Sequence Variants of a Nanobody Against a UBC Core Domain-Containing Protein

The target is a UBC core domain-containing protein from Adineta ricciae.

Target sequence: MATGTNTRILEAYSGLVEWARSTAGTPGRIYEHQGSSLEQSGDNVPTDERYNNSASSDSINYAIIIRGLVYPSNDPPFNGRGLPIEIRVPDGYPAEPPEVYMRIQLRHPNIEKNGRICTELLDPETGYEDMSLIEVVKLVVQLMKEPETDTGVDSEALYLYEEVQSTYNQNITAAVMAQERR

Starting nanobody, the first parent sequence: DVQLVESGGGLVQPGGSLRLSCAASGRLSWLRPMGWFRQAPGKEREFVVAISWGGRTKDAVSLEGRFTISRDNAKNTVYLQINSLRPEDTAVYYCASARKRNLKGVEDPSSYDYWGQGTLVTVSS

Predicted complex (target, then binder):
Amino acid sequence: MATGTNTRILEAYSGLVEWARSTAGTPGRIYEHQGSSLEQSGDNVPTDERYNNSASSDSINYAIIIRGLVYPSNDPPFNGRGLPIEIRVPDGYPAEPPEVYMRIQLRHPNIEKNGRICTELLDPETGYEDMSLIEVVKLVVQLMKEPETDTGVDSEALYLYEEVQSTYNQNITAAVMAQERR
Amino acid sequence: DVQLVESGGGLVQPGGSLRLSCAASGRLSWLRPMGWFRQAPGKEREFVVAISWGGRTKDAVSLEGRFTISRDNAKNTVYLQINSLRPEDTAVYYCASARKRNLKGVEDPSSYDYWGQGTLVTVSS
């Protein structure tokens, strides 16, 4: 049983899972939950919670790593496809923002080459104020549909989005359709 | 070249209701909070309510929940539902778009860099 910080994080995680379940199979579904680091691996103790920091730049301990699919739109360029994301919830959540990673190769103005989603709303220095995990998913879905153009981290994708949108859309469609063939 | 256009104002009886709309055009970021202010004749512009991109709101304490903001990001439109209208609610109502992405300081008019032209609400006495 968790004490202190873990209780609030587990409540947030349960809220996300219940929300995903309540929307499953509906036309308005934007998120499909796939699992988390809390899944048992043959006994009652969550195996991923035993992680300590490594000695690298990945020294932040995450309380939960959540996997799921986001569905930005049934229309082009996304064509109804689920895009895999990973939500990394730090021990200091909700005061500290989660980090979100896109787990397919996708060129988008607000996604770094390693897949990290970058927006002022997830940056503690500029705009983050406590967000539920449901709000984080909604932010990601909206950002996929309508990039934030003031603060792009992929300048090539930003240029295409703003100046050659047909090519941008073709690149998005190619990326989302390719994931099925693997 | 952002424009905010309010609509839905008019003459209404005390106790009635109105729904104001604010349509945004141009390259306005959907991440921006949107706010409603009002200005009665001879008075300073007064904060009514603001809403974040995700639906969180911040209300003026003095208005006791009679004003409900909502937004439709797909239509790029913000709404103000005004219930139980009183003669003192007579004012020009302004829609505005905040500079920052969060709700800090949204009650201060200086936090907004785009403003509509306003729509008049008159509550007969």
């Amino acid at each position: 049983m968790a004490t202190g910080t873990n209780t609030r994080i587990l409540e947030a995680y349960s809220g996300l899972v219940e929300w995903a379940r309540s929307t499953a199979g509906t036309p308005g579904r934007i998120y499909e939950h796939q699992g988390s680091s809390l899944e048992q691996s043959g006994d009652n103790v969550p195996t991923d919670e035993r992680y300590n920091n490594s000695a690298s730049s990945d020294s932040i301990n995450y309380a939960i790593i959540i996997r799921g699919l986001v569905y930005p739109s049934n229309d082009p360029p996304f064509n109804g496809r689920g895009l895999p994301i990973e939500i990394r919830v730090p021990d200091g959540y909700p005061a500290e923002p989660p980090e979100v990673y896109m787990r397919i190769q996708l060129r988008h103005p607000n996604i770094e080459k390693n897949g990290r989603i970058c927006t002022e709303l997830l940056d503690p220095e500029t705009g983050y104020e406590d967000m539920s995990l449901i709000e984080v998913v909604k932010l990601v879905v909206q950002l996929m549909k309508e990039p934030e153009t003031d603060t792009g981290v992929d300048s090539e994708a930003l240029y295409l989005y703003e100046e050659v949108q047909s090519t941008y859309n073709q690149n998005i469609t190619a990326a989302v359709m390719a994931q099925e063939r693997r | 070249d952002v424009q905010l256009v309010e609509s839905g104002g008019g003459l209404v009886q005390p106790g009635g209701s109105l729904r104001l709309s604010c349509a945004a055009s141009g390259r306005l970021s959907w991440l921006r909070p949107m706010g409603w202010f009002r200005q009665a004749p001879g008075k300073e512009r007064e904060f009514v309510v603001a809403i974040s991109w995700g639906g969180r709101t911040k209300d003026a304490v003095s208005l006791e929940g009679r004003f409900t903001i909502s937004r439709d990001n797909a239509k790029n439109t913000v709404y103000l539902q005004i219930n139980s209208l009183r003669p003192e609610d007579t004012a020009v109502y302004y829609c505005a778009s905040a500079r920052k992405r969060n709700l800090k300081g949204v009650e201060d008019p200086s936090s907004y860099d785009y403003w509509g032209q306003g729509t008049l609400v008159t509550v007969s006495s």

Structures and effects alike are computed, not measured: each effect comes from comparing how a structure prediction model rates the interfaces of two sequences, numbered here sequentially along each chain.

1. The first variant is p.Leu31Lys/p.Trp53Tyr/p.Lys104Thr. In the parent sequence, Leu31 in CDR1 lies against the target's Leu121 and Glu148, Trp53 in CDR2 covers Leu121, Lys138 and Leu139, and Lys104 in CDR3 makes only marginal contact with Glu129. Note re p.Leu31Lys/p.Trp53Tyr/p.Lys104Thr: the three together are predicted to weaken affinity for the target greatly, and the parent sequence stays. The model cannot place the new side chains reliably. A likely reason is that lysine and tyrosine give the target's leucines a less greasy partner than leucine and tryptophan do, though the three mutations cannot be separated.

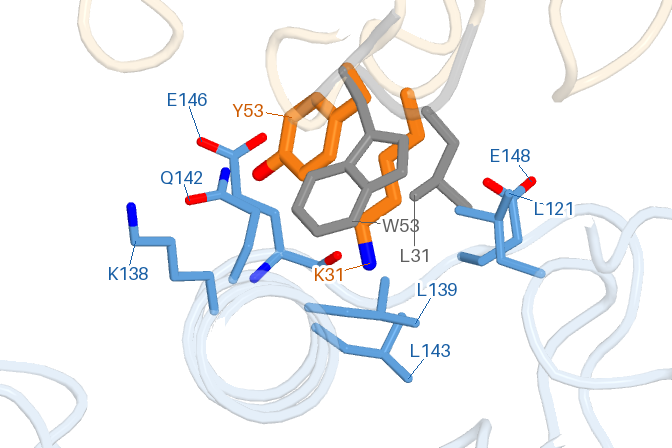
p.Leu31Lys and p.Trp53Tyr laid onto the parent's pose, near target residues Leu121, Leu139 and Glu148 (old side chains gray, new ones orange, target blue). The close-ups each come from a single predicted structure, whose polar contacts are dashed; the text counts only contacts that most of the models share.

2. The second variant is p.Arg56Thr/p.Arg101Ile/p.Leu103Met. Arg56 in CDR2 hydrogen-bonds to the backbone of the target's Asp130 and forms a salt bridge with Glu135. Arg101 in CDR3 packs against Glu120 and Leu121 and forms salt bridges with Glu120, Glu148 and Asp150, while Leu103 only grazes Glu129. It would seem that these mutations leave predicted affinity for the target far lower, so the parent sequence is unchanged. None of the three new residues has a dependable modelled position. The variant removes two positive charges facing a cluster of acidic target residues, which probably accounts for much of the loss.

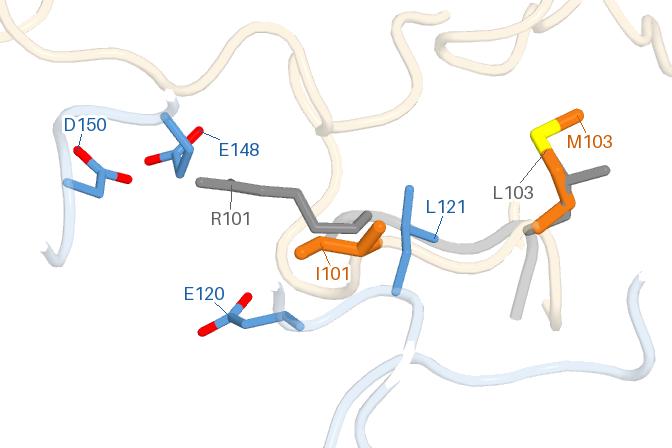
p.Arg101Ile and p.Leu103Met beside target residues Glu120, Leu121, Glu148 and Asp150.

3. The third variant is p.Ser29Ala/p.Trp53Gln/p.Arg101Val. Ser29 in CDR1 has slight contact with the target's Glu148; Trp53 and Arg101 hold the contacts already described, the first with Leu121, Lys138 and Leu139, the second mainly with acidic residues. The variant looks like a much worse binder than the running best, as far as the model can predict, and is not carried forward. The contacts of the new side chains cannot be read with confidence. Glutamine lacks tryptophan's broad aromatic surface and valine lacks arginine's charge, so either change could plausibly contribute.

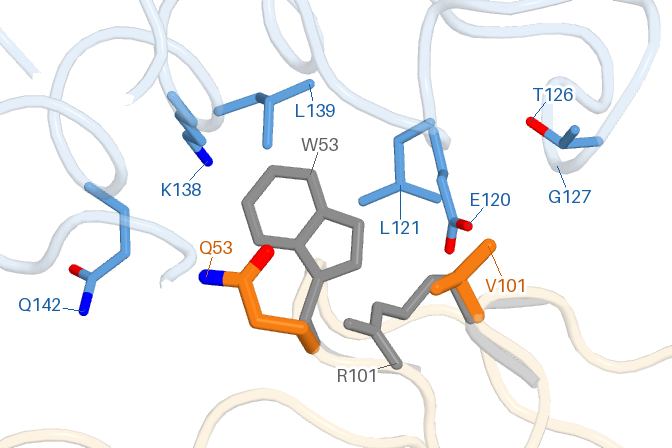
p.Trp53Gln and p.Arg101Val laid onto the parent's pose, near target residues Glu120, Leu121, Lys138 and Leu139.

4. The fourth variant, p.Arg56Thr/p.Arg101Leu, again replaces both arginines that form salt bridges: Arg56 with the target's Glu135, and Arg101 with Glu120, Glu148 and Asp150. Following these mutations, the complex with the target is predicted to be less stable, and the parent sequence stays in place. Neither threonine nor leucine settles into a trustworthy modelled position. Leucine could still suit the target's Leu121, but it cannot answer the surrounding negative charge, which is the likelier reason for the loss. Whether position 56 or 101 matters more remains open.

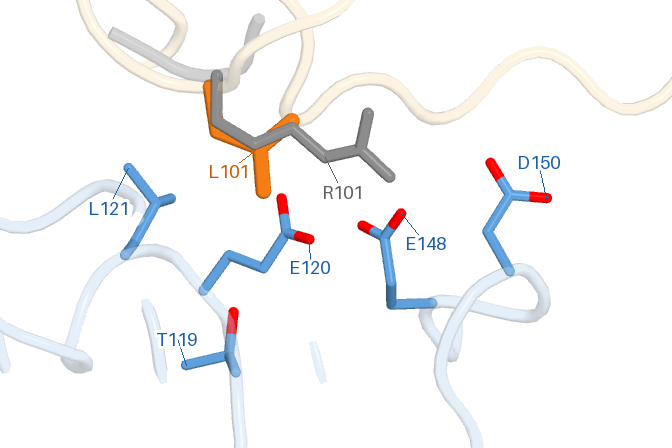
p.Arg101Leu beside target residues Glu120, Leu121, Glu148 and Asp150.

5. The fifth variant is p.Trp30Thr/p.Leu103Lys. Trp30 in CDR1 rests on the target's Gln142, Leu143 and Glu146 and also hydrogen-bonds to the backbone of Glu146; Leu103 has only light contact with Glu129. Note re p.Trp30Thr/p.Leu103Lys: the pair is predicted to weaken affinity for the target, and the parent sequence is kept. The model offers no reliable contacts for either replacement. Threonine is far smaller than tryptophan and probably leaves the surface around Leu143 poorly covered, but the contribution of Lys103 is not isolated.

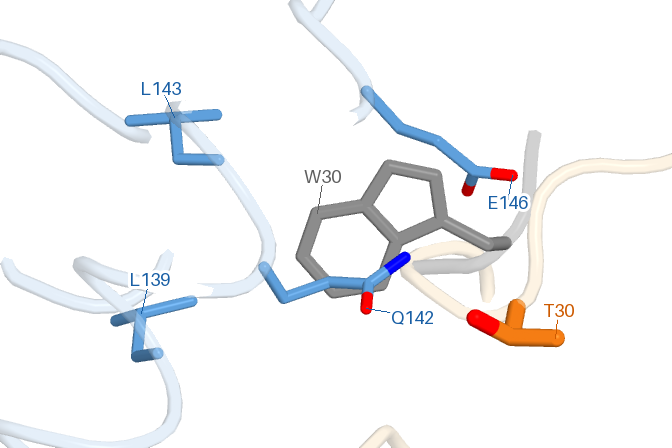
p.Trp30Thr beside target residues Leu139, Gln142, Leu143 and Glu146.

6. The sixth variant, p.Asn102Arg/p.Leu103Asn, changes two neighbors in CDR3. Asn102 hydrogen-bonds to the backbone of the target's Gly127 and packs against Glu129, a residue that Leu103 touches only lightly. It would seem that the double mutation leaves predicted affinity for the target much lower, and the parent sequence remains as it was. Both new side chains are placed too uncertainly to interpret. A positive charge near Glu129 might have been expected to help, so the contacts do not explain the result; the greater bulk of arginine is one possible cause.

7. The seventh variant is p.Ser29Ile/p.Leu31Gly/p.Trp53Phe. Ser29 lies at the edge of the interface near the target's Glu148, Leu31 packs against Leu121 and Glu148, and Trp53 covers Leu121, Lys138 and Leu139. The variant looks like a far worse binder than the running best, again as a prediction, and it is set aside. No replacement has a well-defined modelled contact. Glycine has no side chain to set against Leu121, and phenylalanine, though aromatic, is smaller than tryptophan; both fit the outcome, and neither can be singled out.

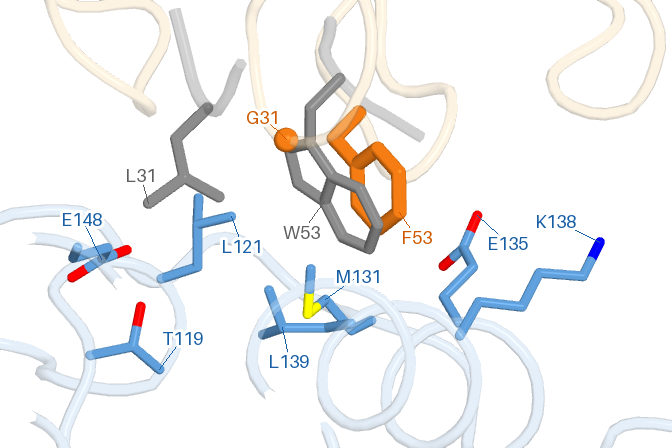
p.Leu31Gly and p.Trp53Phe beside target residues Leu121, Lys138, Leu139 and Glu148.

8. The eighth variant, p.Arg101Ser/p.Asn102Gly/p.Lys104Pro, falls entirely in CDR3. Arg101 forms salt bridges with the target's Glu120, Glu148 and Asp150, Asn102 hydrogen-bonds to the backbone of Gly127 and packs against Glu129, and Lys104 lies at the margin of Glu129. Following these mutations, the complex with the target is predicted to be less stable, and the parent sequence is retained. The model does not resolve where the new residues sit. Serine and glycine cannot supply the charge and the side-chain hydrogen bond that they replace, a probable though unseparated cause.

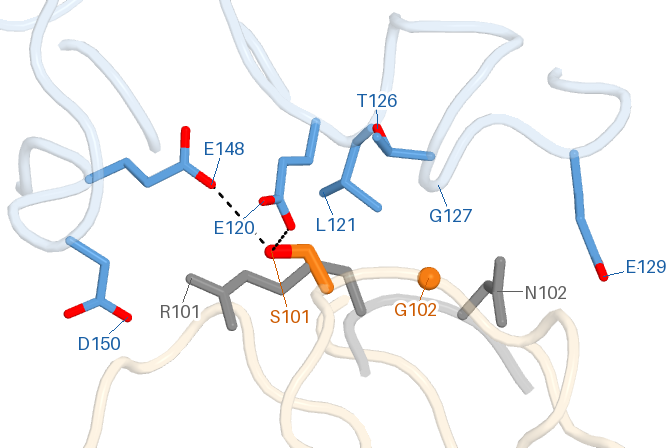
p.Arg101Ser and p.Asn102Gly beside target residues Glu120, Gly127, Glu129, Glu148 and Asp150.

9. The ninth variant is p.Ser29Trp/p.Arg101Lys. Ser29 has slight contact with the target's Glu148, and Arg101 packs against Glu120 and Leu121 while forming salt bridges with Glu120, Glu148 and Asp150. Note re p.Ser29Trp/p.Arg101Lys: the pair is predicted to improve affinity for the target greatly, and this variant becomes the parent sequence. Lys101 keeps all three salt bridges and the packing on Glu120, while Trp29 finds no lasting contact. Elsewhere, Leu28 gains a hydrogen bond from its backbone to Glu146 and packs against Asp150, and Trp30 reaches Leu121; Arg56 loses its salt bridge with Glu135, and Asn102 its hydrogen bond to Gly127. Preserved charge at position 101 fits the result, but the contacts do not explain its size.

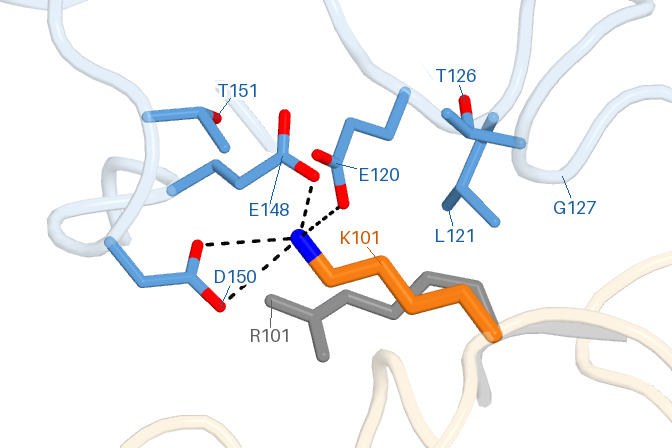
p.Arg101Lys beside target residues Glu120, Leu121, Glu148 and Asp150.

10. The tenth variant is p.Leu31Ile/p.Arg56Ala/p.Leu103Ile. In the new parent sequence, Leu31 packs against the target's Leu121 and Glu148, Arg56 packs against Glu129 and hydrogen-bonds to the backbone of Asp130, and Leu103 both packs against Glu129 and hydrogen-bonds to it through its own backbone. It would seem that the three mutations leave predicted affinity for the target higher, and the variant becomes the parent sequence. Ile31 and Ile103 keep the contacts of the leucines, as their similar size and greasiness would suggest. Ala56 still touches Glu129 but loses the hydrogen bond, so the listed contacts do not explain the gain.

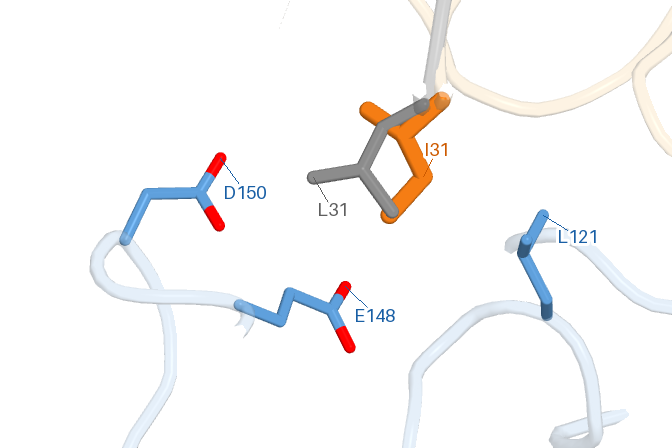
p.Leu31Ile beside target residues Leu121, Glu148 and Asp150.

11. The eleventh variant is p.Leu28Phe/p.Lys101Asn. Leu28 in CDR1 hydrogen-bonds through its backbone to the target's Glu146 and packs against Asp150; Lys101 packs against Glu120 and forms salt bridges with Glu120, Glu148 and Asp150. The variant looks like a much worse binder than the running best by prediction, and the parent sequence stands. Neither new side chain is modelled with any certainty. Asparagine is polar but uncharged, so it cannot replace lysine's salt bridges; this probably contributes, alongside an unknown share from Phe28.

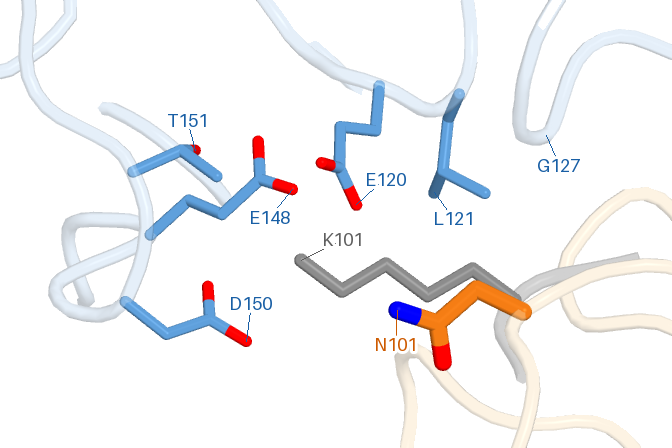
p.Lys101Asn laid onto the parent's pose, near target residues Glu120, Glu148 and Asp150.

12. The twelfth variant is p.Lys101Arg/p.Asn102Ser. Lys101 holds the same three acidic residues of the target, and Asn102 now hydrogen-bonds to the backbone of Thr126 while packing against Thr126, Gly127 and Glu129. Following these mutations, the complex with the target is predicted to be less stable, and the parent sequence is unchanged. Arg101 keeps every salt bridge but packs against Leu121 instead of Glu120. Ser102 hydrogen-bonds to Glu129 and gives up the other contacts of Asn102, while Leu28 no longer packs against Asp150. With the charge intact, the smaller reach of serine is a reasonable suspect, though an effect of arginine is not excluded.

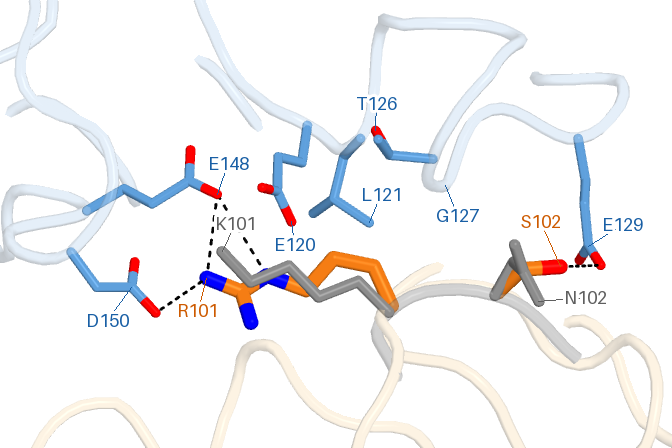
p.Lys101Arg and p.Asn102Ser beside target residues Glu120, Leu121, Thr126, Glu129, Glu148 and Asp150.

13. The thirteenth variant, p.Leu28Tyr/p.Lys101Tyr/p.Asn102Tyr, introduces three tyrosines. They replace Leu28, which contacts the target's Glu146 and Asp150; Lys101, with its salt bridges to Glu120, Glu148 and Asp150; and Asn102, which sits against Thr126, Gly127 and Glu129. Note re this triple mutation: it is predicted to weaken affinity for the target greatly, and the parent sequence is kept. The tyrosines have no reliable modelled contacts. Tyrosine is bulky and normally uncharged, so it suits neither the acidic partners of Lys101 nor, probably, the space occupied by Asn102.

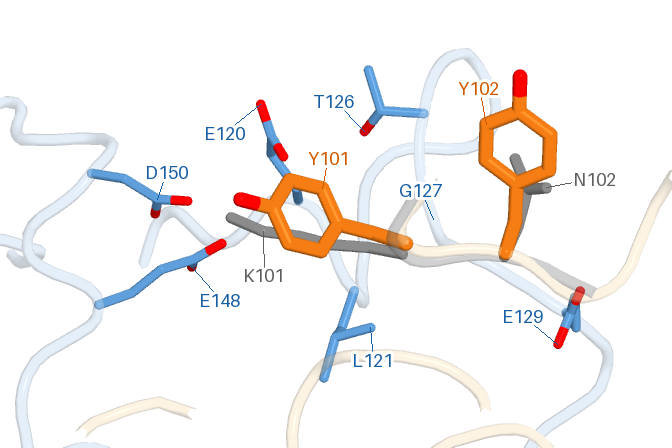
p.Lys101Tyr and p.Asn102Tyr laid onto the parent's pose, near target residues Glu120, Thr126, Glu129, Glu148 and Asp150.

14. The fourteenth variant is p.Arg27Asn/p.Lys101Ile. Arg27 in CDR1 hydrogen-bonds to the target's Thr149 and forms a salt bridge with Glu162, and Lys101 forms its salt bridges with Glu120, Glu148 and Asp150. It would seem that the two mutations leave predicted affinity for the target far lower, and the parent sequence remains. The model gives no firm position to either replacement. Both mutations remove a positive charge that faces acidic residues, which is the likely reason, but their shares cannot be divided.

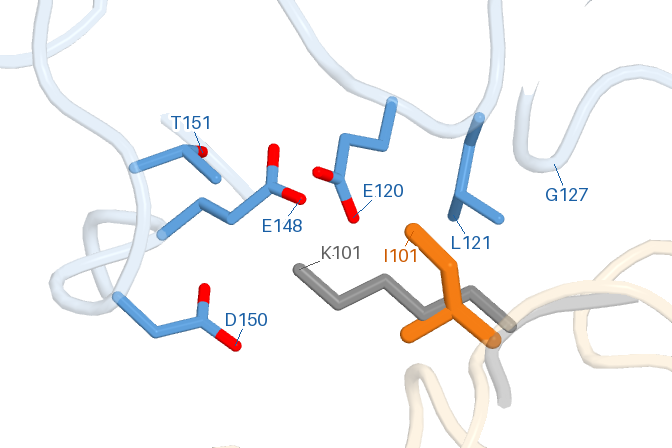
p.Lys101Ile laid onto the parent's pose, near target residues Glu120, Glu148 and Asp150.

15. The fifteenth variant is p.Trp29Ser/p.Ala56His/p.Ile103Leu. Trp29 has no lasting contact with the target, Ala56 packs against Glu129, and Ile103 packs against Glu129 and hydrogen-bonds to it through its backbone. The variant looks like a better binder than the running best, by prediction, and becomes the parent sequence. Ser29 also stays free of steady contact, and Leu103 keeps both contacts of the isoleucine. His56 packs against Glu129 and Asp130 and hydrogen-bonds to the backbone of Asp130. Trp30 now packs against Glu146 but loses its hydrogen bond there. The polar histidine's added contacts are a plausible source of the gain, though not an isolated one.

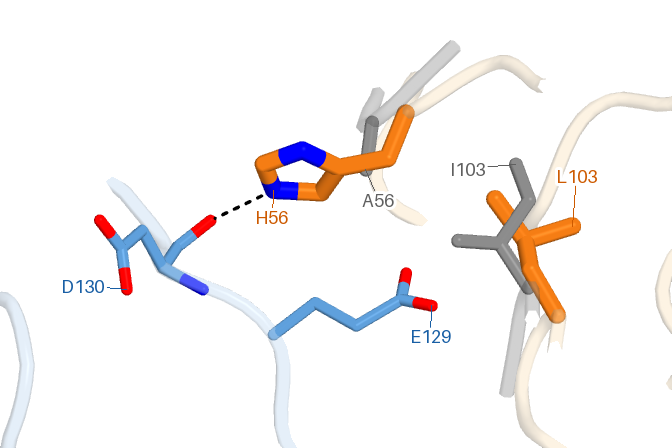
p.Ala56His and p.Ile103Leu beside target residues Glu129 and Asp130.

16. The sixteenth variant, p.Gly26Ala/p.Leu28Tyr/p.Trp30Tyr, falls in CDR1. Gly26 is at the fringe of the interface near the target's Glu146, Leu28 packs against Glu148 and Asp150, and Trp30 covers Leu139, Gln142, Leu143 and Glu146. Following these mutations, the complex with the target is predicted to be much less stable, and the parent sequence is retained. The new contacts cannot be determined. Tyrosine is aromatic but smaller and more polar than tryptophan, and so probably covers the target's leucines less well; the other two mutations may also contribute.

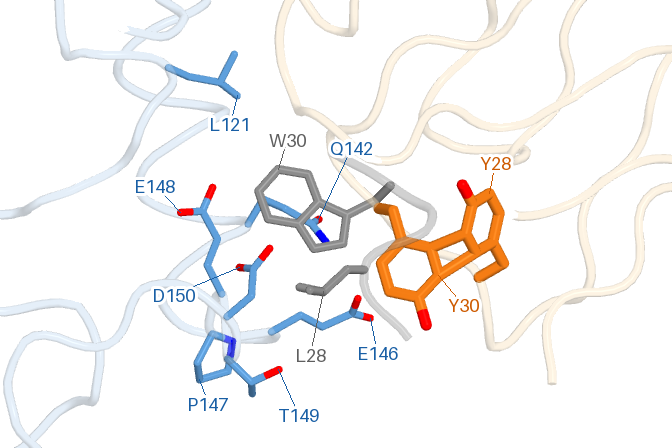
p.Leu28Tyr and p.Trp30Tyr beside target residues Gln142, Glu146, Glu148 and Asp150.

17. The seventeenth variant is p.Gly26Ala/p.Leu28Gly/p.Leu103Asn. Gly26 and Leu28 have the contacts just described, and Leu103 packs against the target's Glu129 and hydrogen-bonds to it through its backbone. Note re p.Gly26Ala/p.Leu28Gly/p.Leu103Asn: the three are predicted to weaken affinity for the target greatly, and the parent sequence stands. Their modelled positions are too uncertain to describe. Glycine removes the whole side chain with which Leu28 packs, a likely but not separable part of the loss.

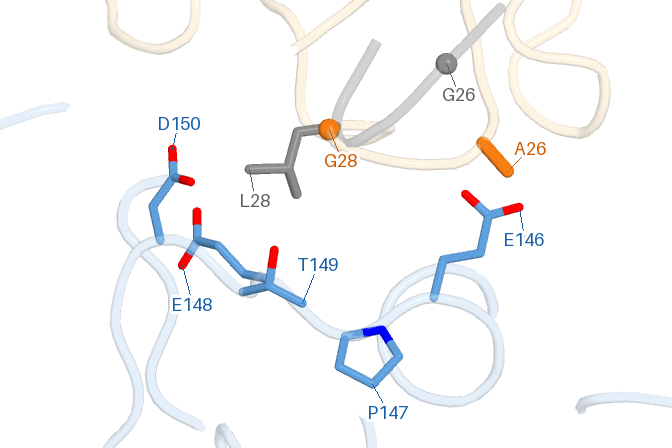
p.Gly26Ala and p.Leu28Gly beside target residues Glu146, Glu148 and Asp150.

18. The eighteenth variant is p.Leu28Phe/p.Ser52Ala/p.Leu103Ile. Leu28 packs against the target's Glu148 and Asp150, Ser52 in CDR2 hydrogen-bonds to Glu129, and Leu103 contacts Glu129 through packing and a backbone hydrogen bond. It would seem that these mutations leave predicted affinity for the target far lower, and the parent sequence is kept. Phe28 packs against Thr149 and Asp150 instead, Ala52 has no steady contact, and Ile103 retains only its packing; Asn102 gains packing on Glu129. Two hydrogen bonds to Glu129 disappear, one of them because alanine has no polar group to offer, and this probably explains part of the loss.

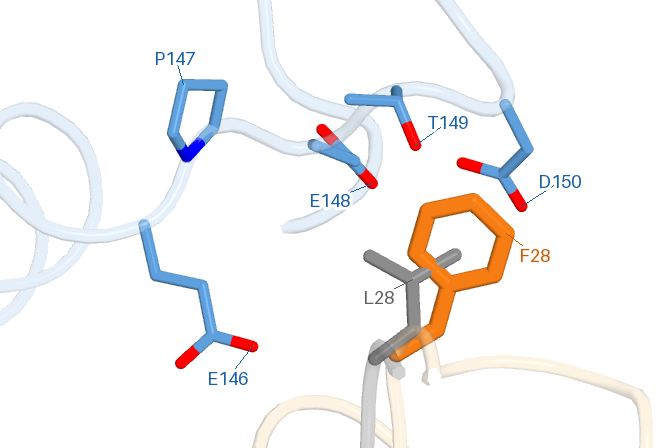
p.Leu28Phe beside target residues Glu148, Thr149 and Asp150.

The best design overall is therefore the variant from the fifteenth trial, which differs from the starting nanobody by p.Leu31Ile/p.Arg56His/p.Arg101Lys and is predicted to bind far better.

Final sequence: DVQLVESGGGLVQPGGSLRLSCAASGRLSWIRPMGWFRQAPGKEREFVVAISWGGHTKDAVSLEGRFTISRDNAKNTVYLQINSLRPEDTAVYYCASARKKNLKGVEDPSSYDYWGQGTLVTVSS

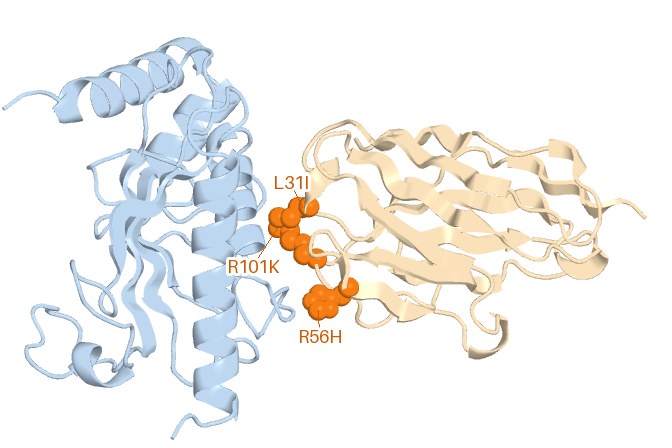
The whole final complex, with the target in pale blue, the nanobody in pale orange and the side chains that differ from the start as orange spheres.

What this target wants from a binder, as far as the predictions show, is positive charge for its acidic loops and greasy or aromatic surface for its leucines. Position 101 of the binder needs a positive side chain facing the target's Glu120, Glu148 and Asp150. Lysine is present in every improved variant, and arginine keeps the same salt bridges; all the uncharged replacements occur in weaker variants, though always beside other mutations. Arg27 appears to play a similar role toward Glu162, on the evidence of one joint trial.

Tryptophan is favored at positions 30 and 53, where it covers Leu139 and its neighbors; smaller or more polar replacements appear only in weaker variants. Position 31 accepts leucine or isoleucine against Leu121, whereas lysine and glycine accompany losses. Leucine is the safest choice at position 28, since phenylalanine, tyrosine and glycine all coincide with large losses.

Around Glu129 and Asp130, the predictions favor Ser52, His56, Asn102 and Leu103. Position 56 is tolerant, as arginine, alanine and histidine all occur in successive parent sequences. Isoleucine at position 103 gives mixed results, and no replacement for Asn102 is accompanied by a gain. Position 29 makes no steady contact as either serine or tryptophan, so it offers little to build on.

The main things to avoid are losing the charge at position 101, trimming the tryptophans and giving up the polar contacts near Glu129. Because every variant combines mutations, these remain preferences of the model, not proven effects of single residues.